How does a protein grip a surface that is part greasy, part charged and part bare backbone? That is the problem posed by our target, a saxiphilin-like protein from the spider Argiope bruennichi, or possibly one domain of it. The site combines aromatic rings, positively charged side chains and a glycine-rich loop, and we approach it with a nanobody.

Here is the target: MVLLVSFAFGNAETKCQENRQKAQQSQNIGGYVPQCDANGNYTKLQCVGSAGQCFCVDPSTGKFIKRATTSEECD

And here is the starting nanobody, our first working design: QVQLQESGGGLVQPGGSLRLSCAASGDTSTIIFIGWYRQSPGKQRELVATILGDTDTSHVYSVKGRFTISRENAKNAWYLQMNSLKPEDTGVYYCHALDEDLENSWGQGTQVTVSS

The predicted pose of the binder on its target:
Amino acid sequence: MVLLVSFAFGNAETKCQENRQKAQQSQNIGGYVPQCDANGNYTKLQCVGSAGQCFCVDPSTGKFIKRATTSEECD
Amino acid sequence: QVQLQESGGGLVQPGGSLRLSCAASGDTSTIIFIGWYRQSPGKQRELVATILGDTDTSHVYSVKGRFTISRENAKNAWYLQMNSLKPEDTGVYYCHALDEDLENSWGQGTQVTVSS
């Protein structure tokens, strides 16, 4: 709770940041963990694991768009 | 919310075959991605095969040509056909889903044992 109280006075966590925190729980080891940029939005390219399984999303909503292998494919 | 249940595991001799099933219930129309993972004794859980949408499949190098992931739309089920099984394929196999809101779901796992 200490971290949440601190953020309540400065900045609210974004959808990406909240979902990233949820996804980092132990039952999700190996699963999908959202990648967030410095502003707290989803990066346009998201990947499951370290390679090979990536896709484009809407940075503000996180909605799936299409499979991709590079961020340039999401432009 | 999506719930996943694996089945089809068991004991099989080297060179044999098994077909794993992942049955989905709940908001299954929102599933965009299914992955099969396995956890061998003493190792971390690893990805084995994926399907994005209906037909965009991928398999890791060690199982390519031996395992095939597929989907049966009528039953909201996904399959992992495992042929030419080797002792190193032994482990607990998990079904993983990602929905259109990018939420993770996992089944409880099914044991596959490849031993003579």

All structures and binding effects here are computed rather than measured, and they may be mistaken. Numbering runs sequentially along each chain and follows no antibody scheme. Mutations are always in the binder.

## Positions 56, 100 and 104

We begin with D to Y at position 56 in CDR2, plus E to K at 100 and N to Q at 104 in CDR3. D56 forms a salt bridge with target R67, E100 grazes the target loop around F64, and N104 rests against target N28 and Y32.

In this mutant, the predicted interaction is roughly preserved, and the working design stays. Y56 keeps contact with target R67 without the salt bridge, while K100 gains a backbone hydrogen bond to target F64. Gains and losses may cancel.

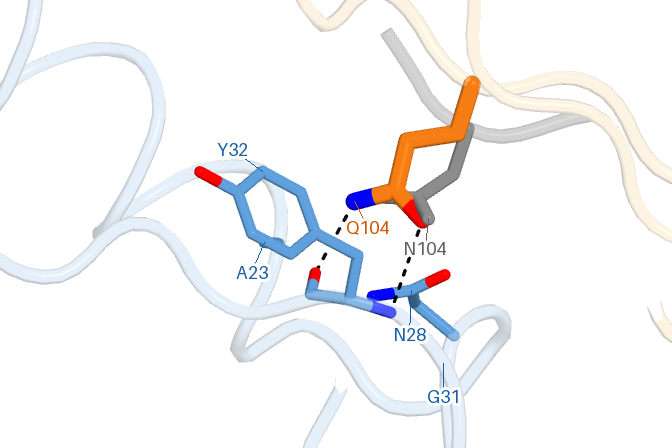
N to Q at position 104, with the old side chain gray, the new one orange, and target N28 and Y32 blue. Throughout, dashed lines are the polar contacts of just the one model drawn; the description keeps to bonds found in a majority of the models.

## Positions 98, 101 and 102

Now take L to I at position 98, D to Y at 101 and L to F at 102. Both CDR3 leucines lie against target Y32 and F55, and D101 pairs with target K63.

Given these mutations, the nanobody is predicted to bind worse. F102 adds target V57, but I98 loses target F55 and the salt bridge goes. Perhaps staying hydrophobic is not enough when the shape changes.

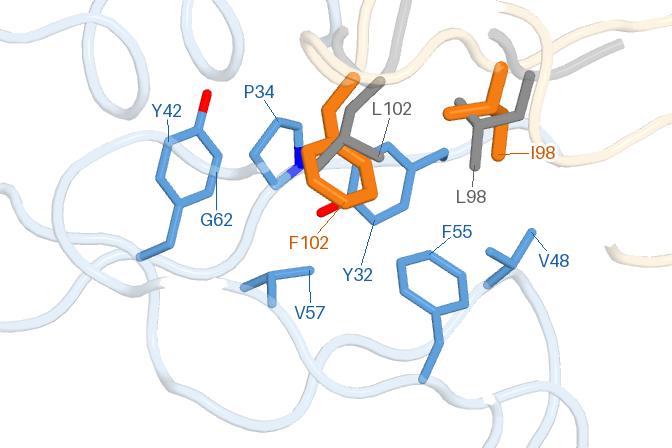
L to F at position 102 and L to I at 98, with target Y32, F55 and V57.

## Positions 32 and 58

Next come I to Y at position 32 in CDR1 and S to E at 58 in CDR2. I32 touches target F64, and S58 hydrogen-bonds to target Q53.

Note that this pair weakens the predicted affinity. The new tyrosine bonds to the backbone of target F64, and E58 forms a salt bridge with target R67. These attractive-looking contacts don't explain the loss.

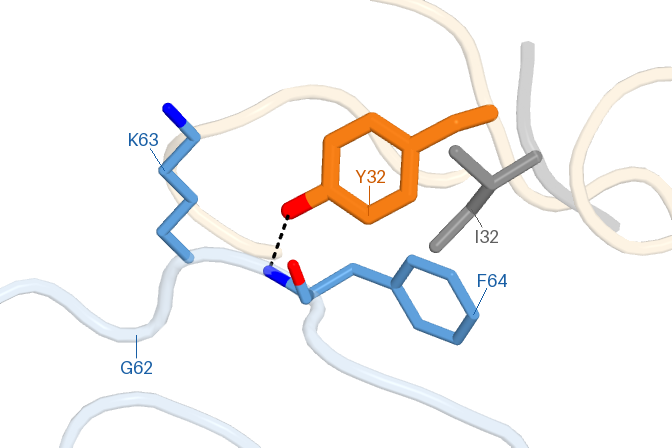
I to Y at position 32, beside target G62, K63 and F64.

## Positions 100 and 102

Consider E to L at position 100 with L to Q at 102. E100 makes only glancing contact, whereas L102 nestles among target Y32, Y42, F55 and G62.

As a variant of the working design, this is a weaker predicted binder. L100 finds no lasting partner. Q102 hydrogen-bonds to target N19, Y42 and G62 but leaves F55. Those bonds may not repay the cost of stripping water from an amide.

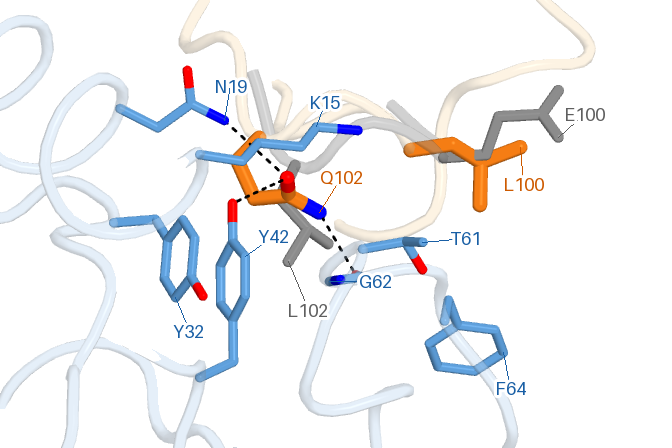
L to Q at position 102 and E to L at 100, with target N19, Y42 and G62.

## Positions 58 and 103

Here we have S to L at position 58 and E to D at 103. The serine bonds to target Q53, and the glutamate pairs with target K22.

By the model's reckoning, this mutant binds about as well as the working design, which we keep. L58 leans on target Q53 and D103 retains the salt bridge, suggesting that the serine's hydrogen bond is dispensable.

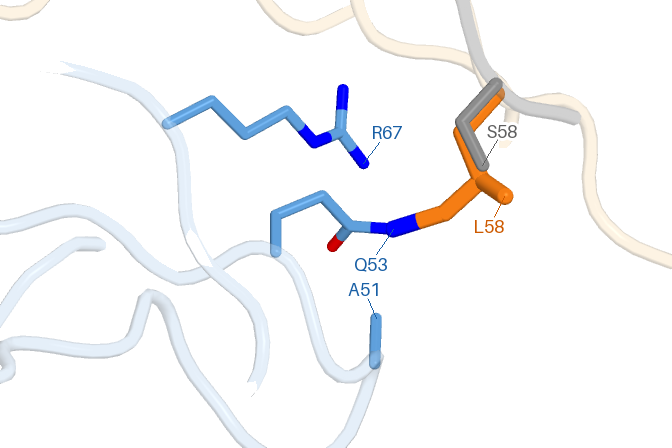
S to L at position 58, near target A51, Q53 and R67.

## Positions 33, 58 and 101

This mutant carries F to Y at position 33, S to N at 58 and D to I at 101. The old residues meet target V48, Q53 and K63, respectively.

Binding-wise, it is predicted to be essentially unchanged, and it isn't carried forward. Y33 still touches target V48, N58 only brushes target Q53, and I101 has no steady contact. The salt bridge to target K63 appears optional.

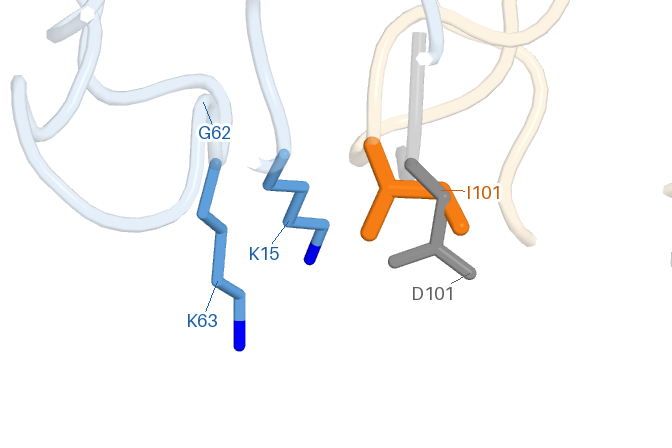
D to I at position 101, with target K15, G62 and K63.

## Positions 101, 102 and 104

What about D to L at position 101, L to A at 102 and N to K at 104? The originals supply that salt bridge, the packing among the target's rings, and a hydrogen bond to the backbone of target Y32.

In this mutant, the computed interaction is greatly weakened. No reliable binding arrangement emerges, so we cannot read new contacts. Alanine may leave a hollow, but any of the three could contribute.

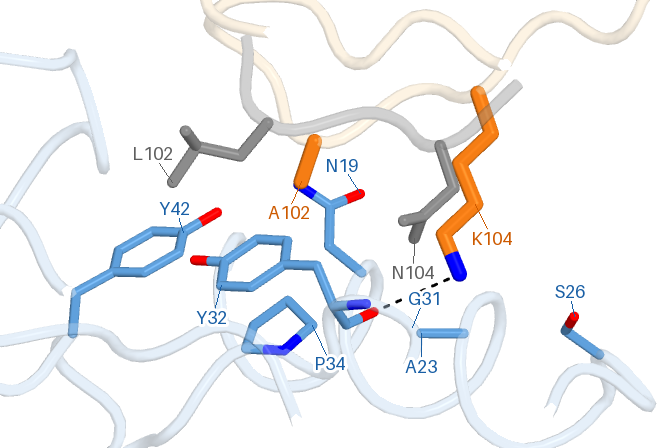
L to A at position 102 and N to K at 104, with target Y32 and Y42.

## Positions 33 and 102

Now try F to W at position 33 and L to Y at 102. F33 sits on target V48, and L102 lies among target Y32, Y42 and F55.

With this pair, the nanobody is expected to bind less well. W33 keeps its partner, but the binder shifts: Y102 reaches target N19 and P34, and both it and L98 lose target F55. The larger rings may not fit the original arrangement.

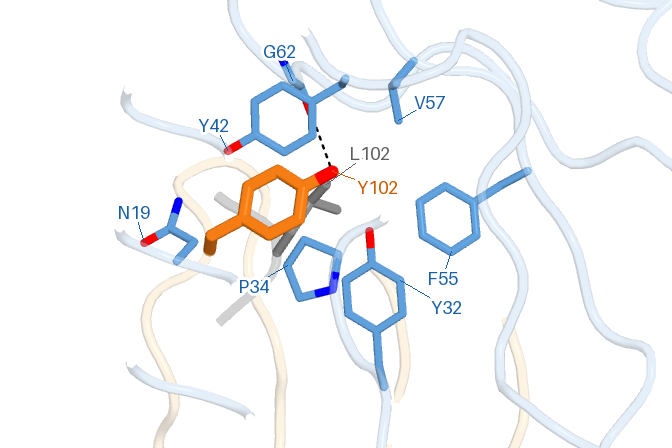
L to Y at position 102, with target N19, Y32, P34 and F55.

## Positions 56, 58 and 98

Next are D to L at position 56, S to R at 58 and L to F at 98. The first two make polar contacts with target R67 and Q53, while L98 touches target Y32 and F55.

Note the drop in predicted affinity. Packing replaces both polar contacts, and F98 adds target V48. Elsewhere, binder W106 loses its hydrogen bond to target N28, so extra bulk may disturb neighbouring contacts.

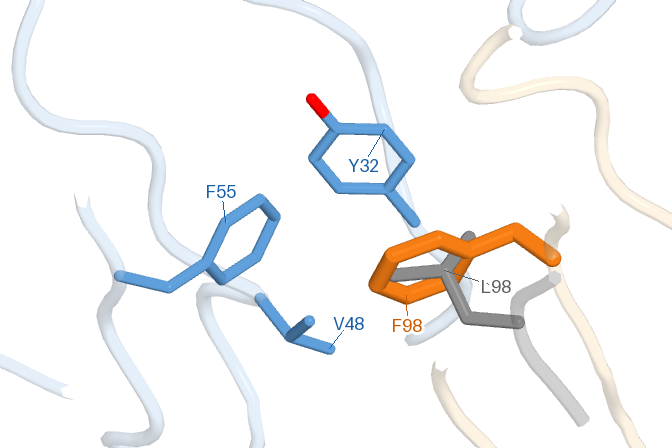
L to F at position 98, with target Y32, V48 and F55.

## Positions 56 and 102

Take D to G at position 56, the partner of target R67, with L to Y at 102, amid the target's rings.

Relative to the working design, this is expected to be a weaker binder. G56 loses contact, the binder shifts, and Y102 settles against target N19, Y32 and P34. Both mutants with this tyrosine move, hinting at a poor fit, though neither isolates it.

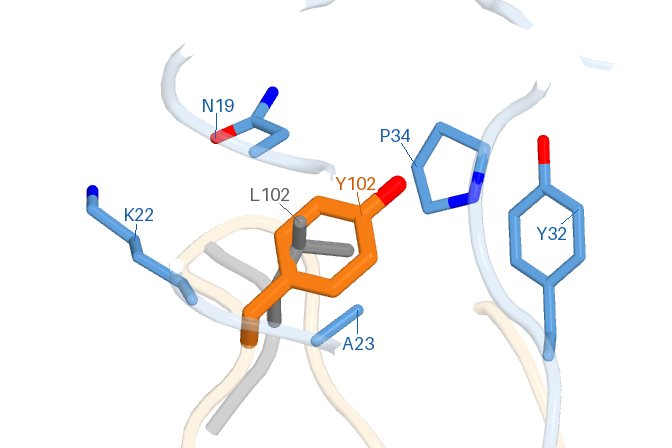
L to Y at position 102 near target N19, Y32 and P34, with the old binder overlaid on the new pose.

## Positions 34, 56 and 104

Here I to V at position 34 joins D to Y at 56 and N to Q at 104. I34 has no steady target contact, D56 pairs with target R67, and N104 touches target N28 and Y32.

The model rates its binding about level with the working design, which stays. V34 remains out of contact, Y56 lies against target R67, and Q104 keeps the bond to the backbone of target Y32. Apparently either amide can serve.

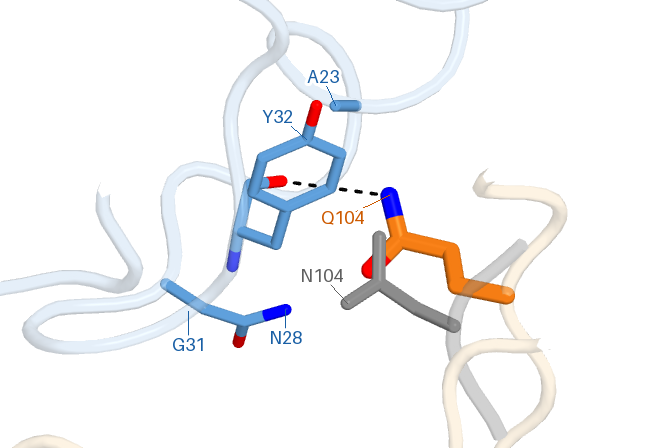
N to Q at position 104, beside target N28, G31 and Y32.

## Positions 98 and 104

Now consider L to W at position 98 and N to V at 104. Both old residues touch target Y32, and the leucine also reaches target F55.

In binding terms, this mutant is predicted to be impaired. The binder shifts, W98 holds only target Y32, and V104 disengages. Tryptophan may be too bulky, and valine's side chain cannot hydrogen-bond.

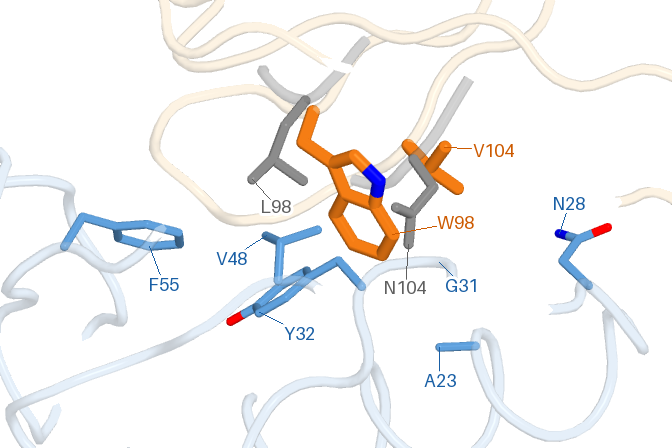
L to W at position 98 and N to V at 104, with target N28, Y32 and F55.

## Positions 50, 52 and 104

Next come T to Q at position 50, L to W at 52 and N to S at 104. T50 bonds to target Q53, L52 rests on target F64 and R67, and N104 bonds to target Y32.

In this mutant, the modelled interaction is weakened. Q50 keeps its bond and W52 adds target V48 and F55, but S104 scarcely reaches the target and binder L98 loses target F55. New packing may come at the expense of old.

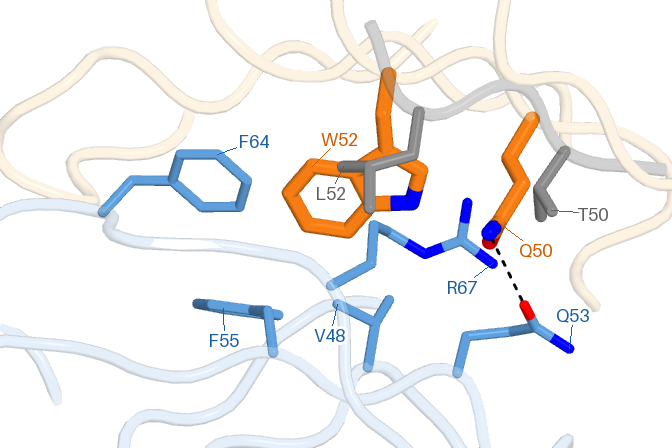
L to W at position 52 and T to Q at 50, with target V48, Q53 and F55.

## Positions 33, 98 and 101

This mutant has F to H at position 33, L to G at 98 and D to N at 101. The old residues cover target V48, Y32, F55 and K63.

Given these changes, the nanobody is predicted to bind far worse. Its placement is too uncertain to describe contacts. Losing hydrophobic surface at two positions together is a plausible cause.

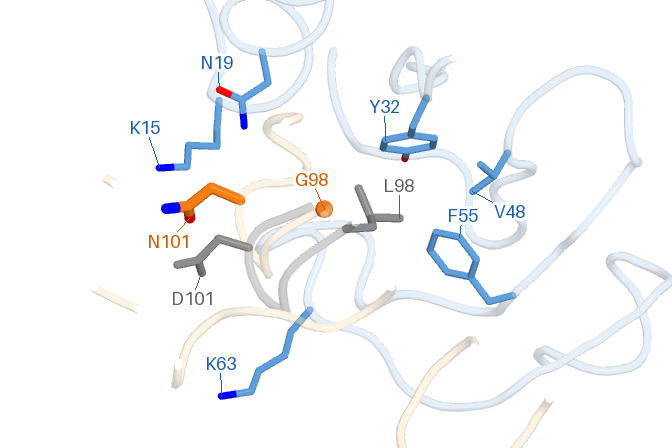
D to N at position 101 and L to G at 98, with target Y32, F55 and K63.

## Positions 52 and 56

Take L to F at position 52 and D to R at 56. L52 touches target F64 and R67, and D56 pairs with that same arginine.

Note that predicted affinity improves, so this becomes the working design. F52 lies against target Q53, F55 and R67, and binder F33 gains target Q53. R56 hardly meets target R67. Better ring packing may outweigh the lost salt bridge, but we cannot separate the two mutations.

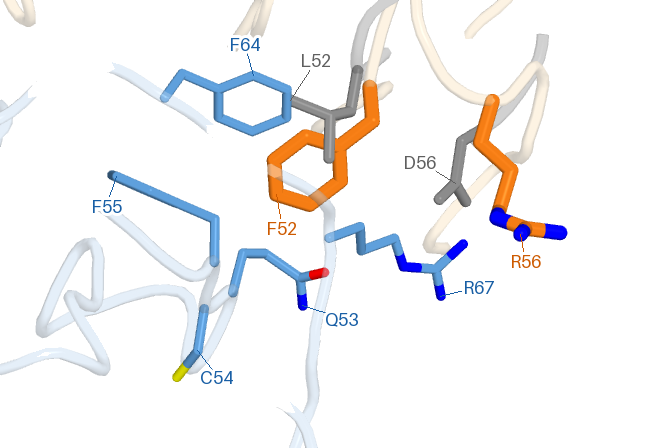
L to F at position 52 and D to R at 56, with target Q53, F55 and R67.

## Positions 52 and 58

From there, try F to Y at position 52 and S to G at 58. F52 contacts target Q53, F55 and R67, while S58 now only skims target R67.

As a variant of the working design, this is predicted to bind about equally well, and it isn't kept. Y52 gives up target F55 and hydrogen-bonds to target Q53, possibly an even trade. G58 makes no steady contact.

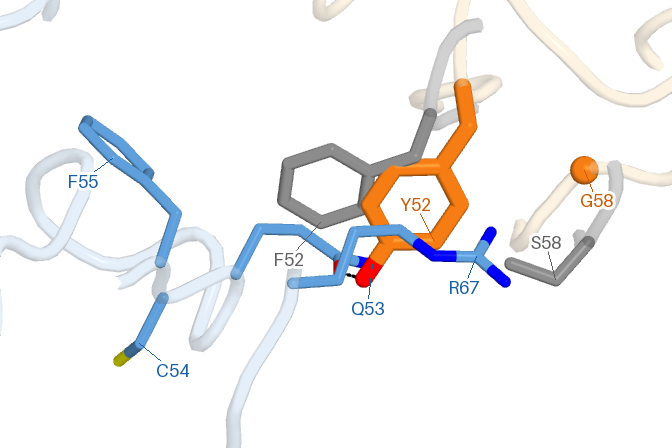
F to Y at position 52 and S to G at 58, with target Q53, F55 and R67.

## Positions 33, 100 and 104

Now we have F to I at position 33, E to K at 100 and N to Q at 104. F33 touches target V48 and Q53, E100 shares a backbone hydrogen bond with target F64, and N104 engages target N28 and Y32.

By the model's reckoning, this is a stronger binder, and it becomes the working design. The nanobody shifts, bringing its I32 and I33 onto target F55. K100 adds packing against target F64, while Q104 only brushes target Y32. Fuller coverage of the rings may be the reason. The mutations at 100 and 104 brought no predicted gain earlier, but in different company, so no single change earns the credit.

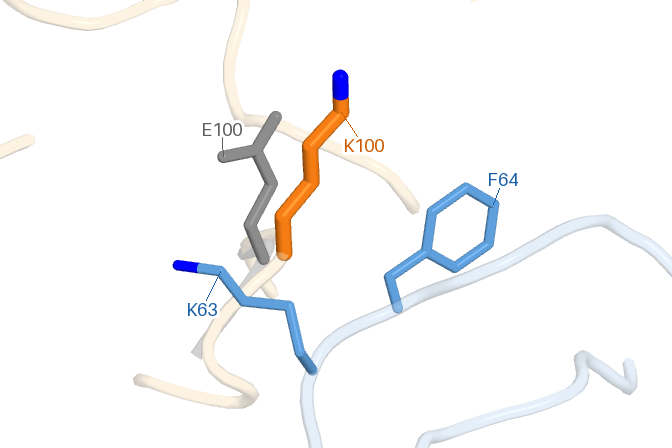
E to K at position 100, beside target K63 and F64.

## Positions 53, 58 and 103

Consider G to L at position 53, S to A at 58 and E to G at 103. None of the three steadily contacts the target in the working design.

Binding-wise, the prediction is about unchanged, and the working design stays. A58 just grazes target Q53 and the others remain unengaged, which probably explains the indifference.

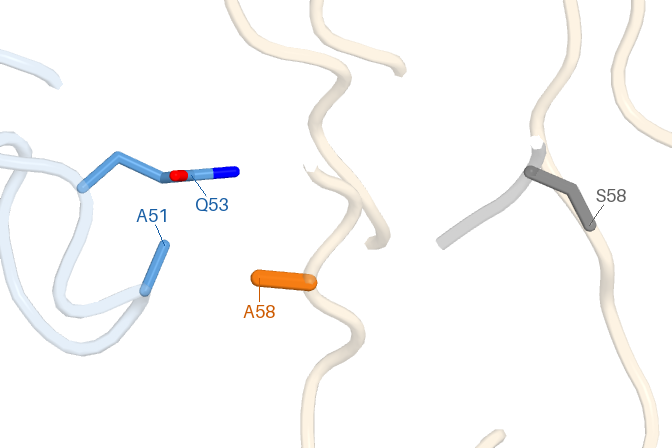
S to A at position 58 near target A51 and Q53, with the old binder overlaid on the new pose.

## The design and its lessons

The best design overall carries F to I at position 33, L to F at 52, D to R at 56, E to K at 100 and N to Q at 104. It is predicted to bind far better than the start, with a confidently modelled interface.

Here is its sequence: QVQLQESGGGLVQPGGSLRLSCAASGDTSTIIIIGWYRQSPGKQRELVATIFGDTRTSHVYSVKGRFTISRENAKNAWYLQMNSLKPEDTGVYYCHALDKDLEQSWGQGTQVTVSS

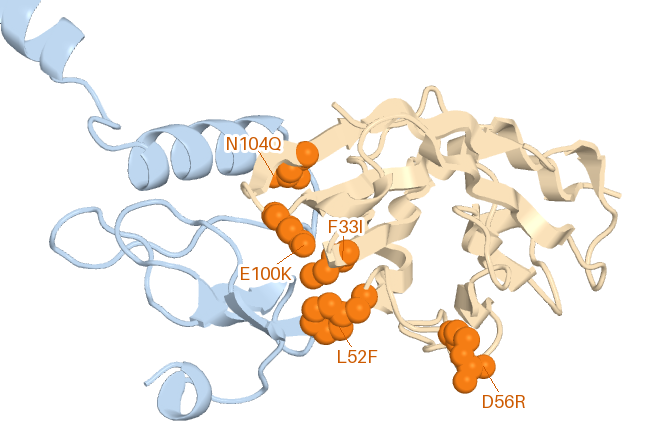
The whole final complex, with the target pale blue, the binder pale orange and the changed side chains as orange spheres.

So what does this target want? The predictions favor medium-sized aliphatic side chains against its rings: leucines at binder positions 98 and 102 on target Y32 and F55, and isoleucines at 32 and 33 over target F55 and F64. At 52 they favor phenylalanine or tyrosine against target Q53 and R67, both seen only alongside arginine at 56.

Around that core, the favored design keeps hydrogen bonds from binder T50 to target Q53 and from the backbone at 100 to target F64. The framework helps too, with binder Y37, R45, L47 and W106 holding the target loop from N28 to G31. The starting salt bridges look negotiable, and position 58 accepts several uncharged residues.

Above all, the predictions argue against replacing either CDR3 leucine. Every mutant that does so fares worse, whether the substitute is larger, smaller, differently branched or polar, although each carries other mutations too. The predictions favor a close fit to the target's rings over simply adding bulk or polar bonds.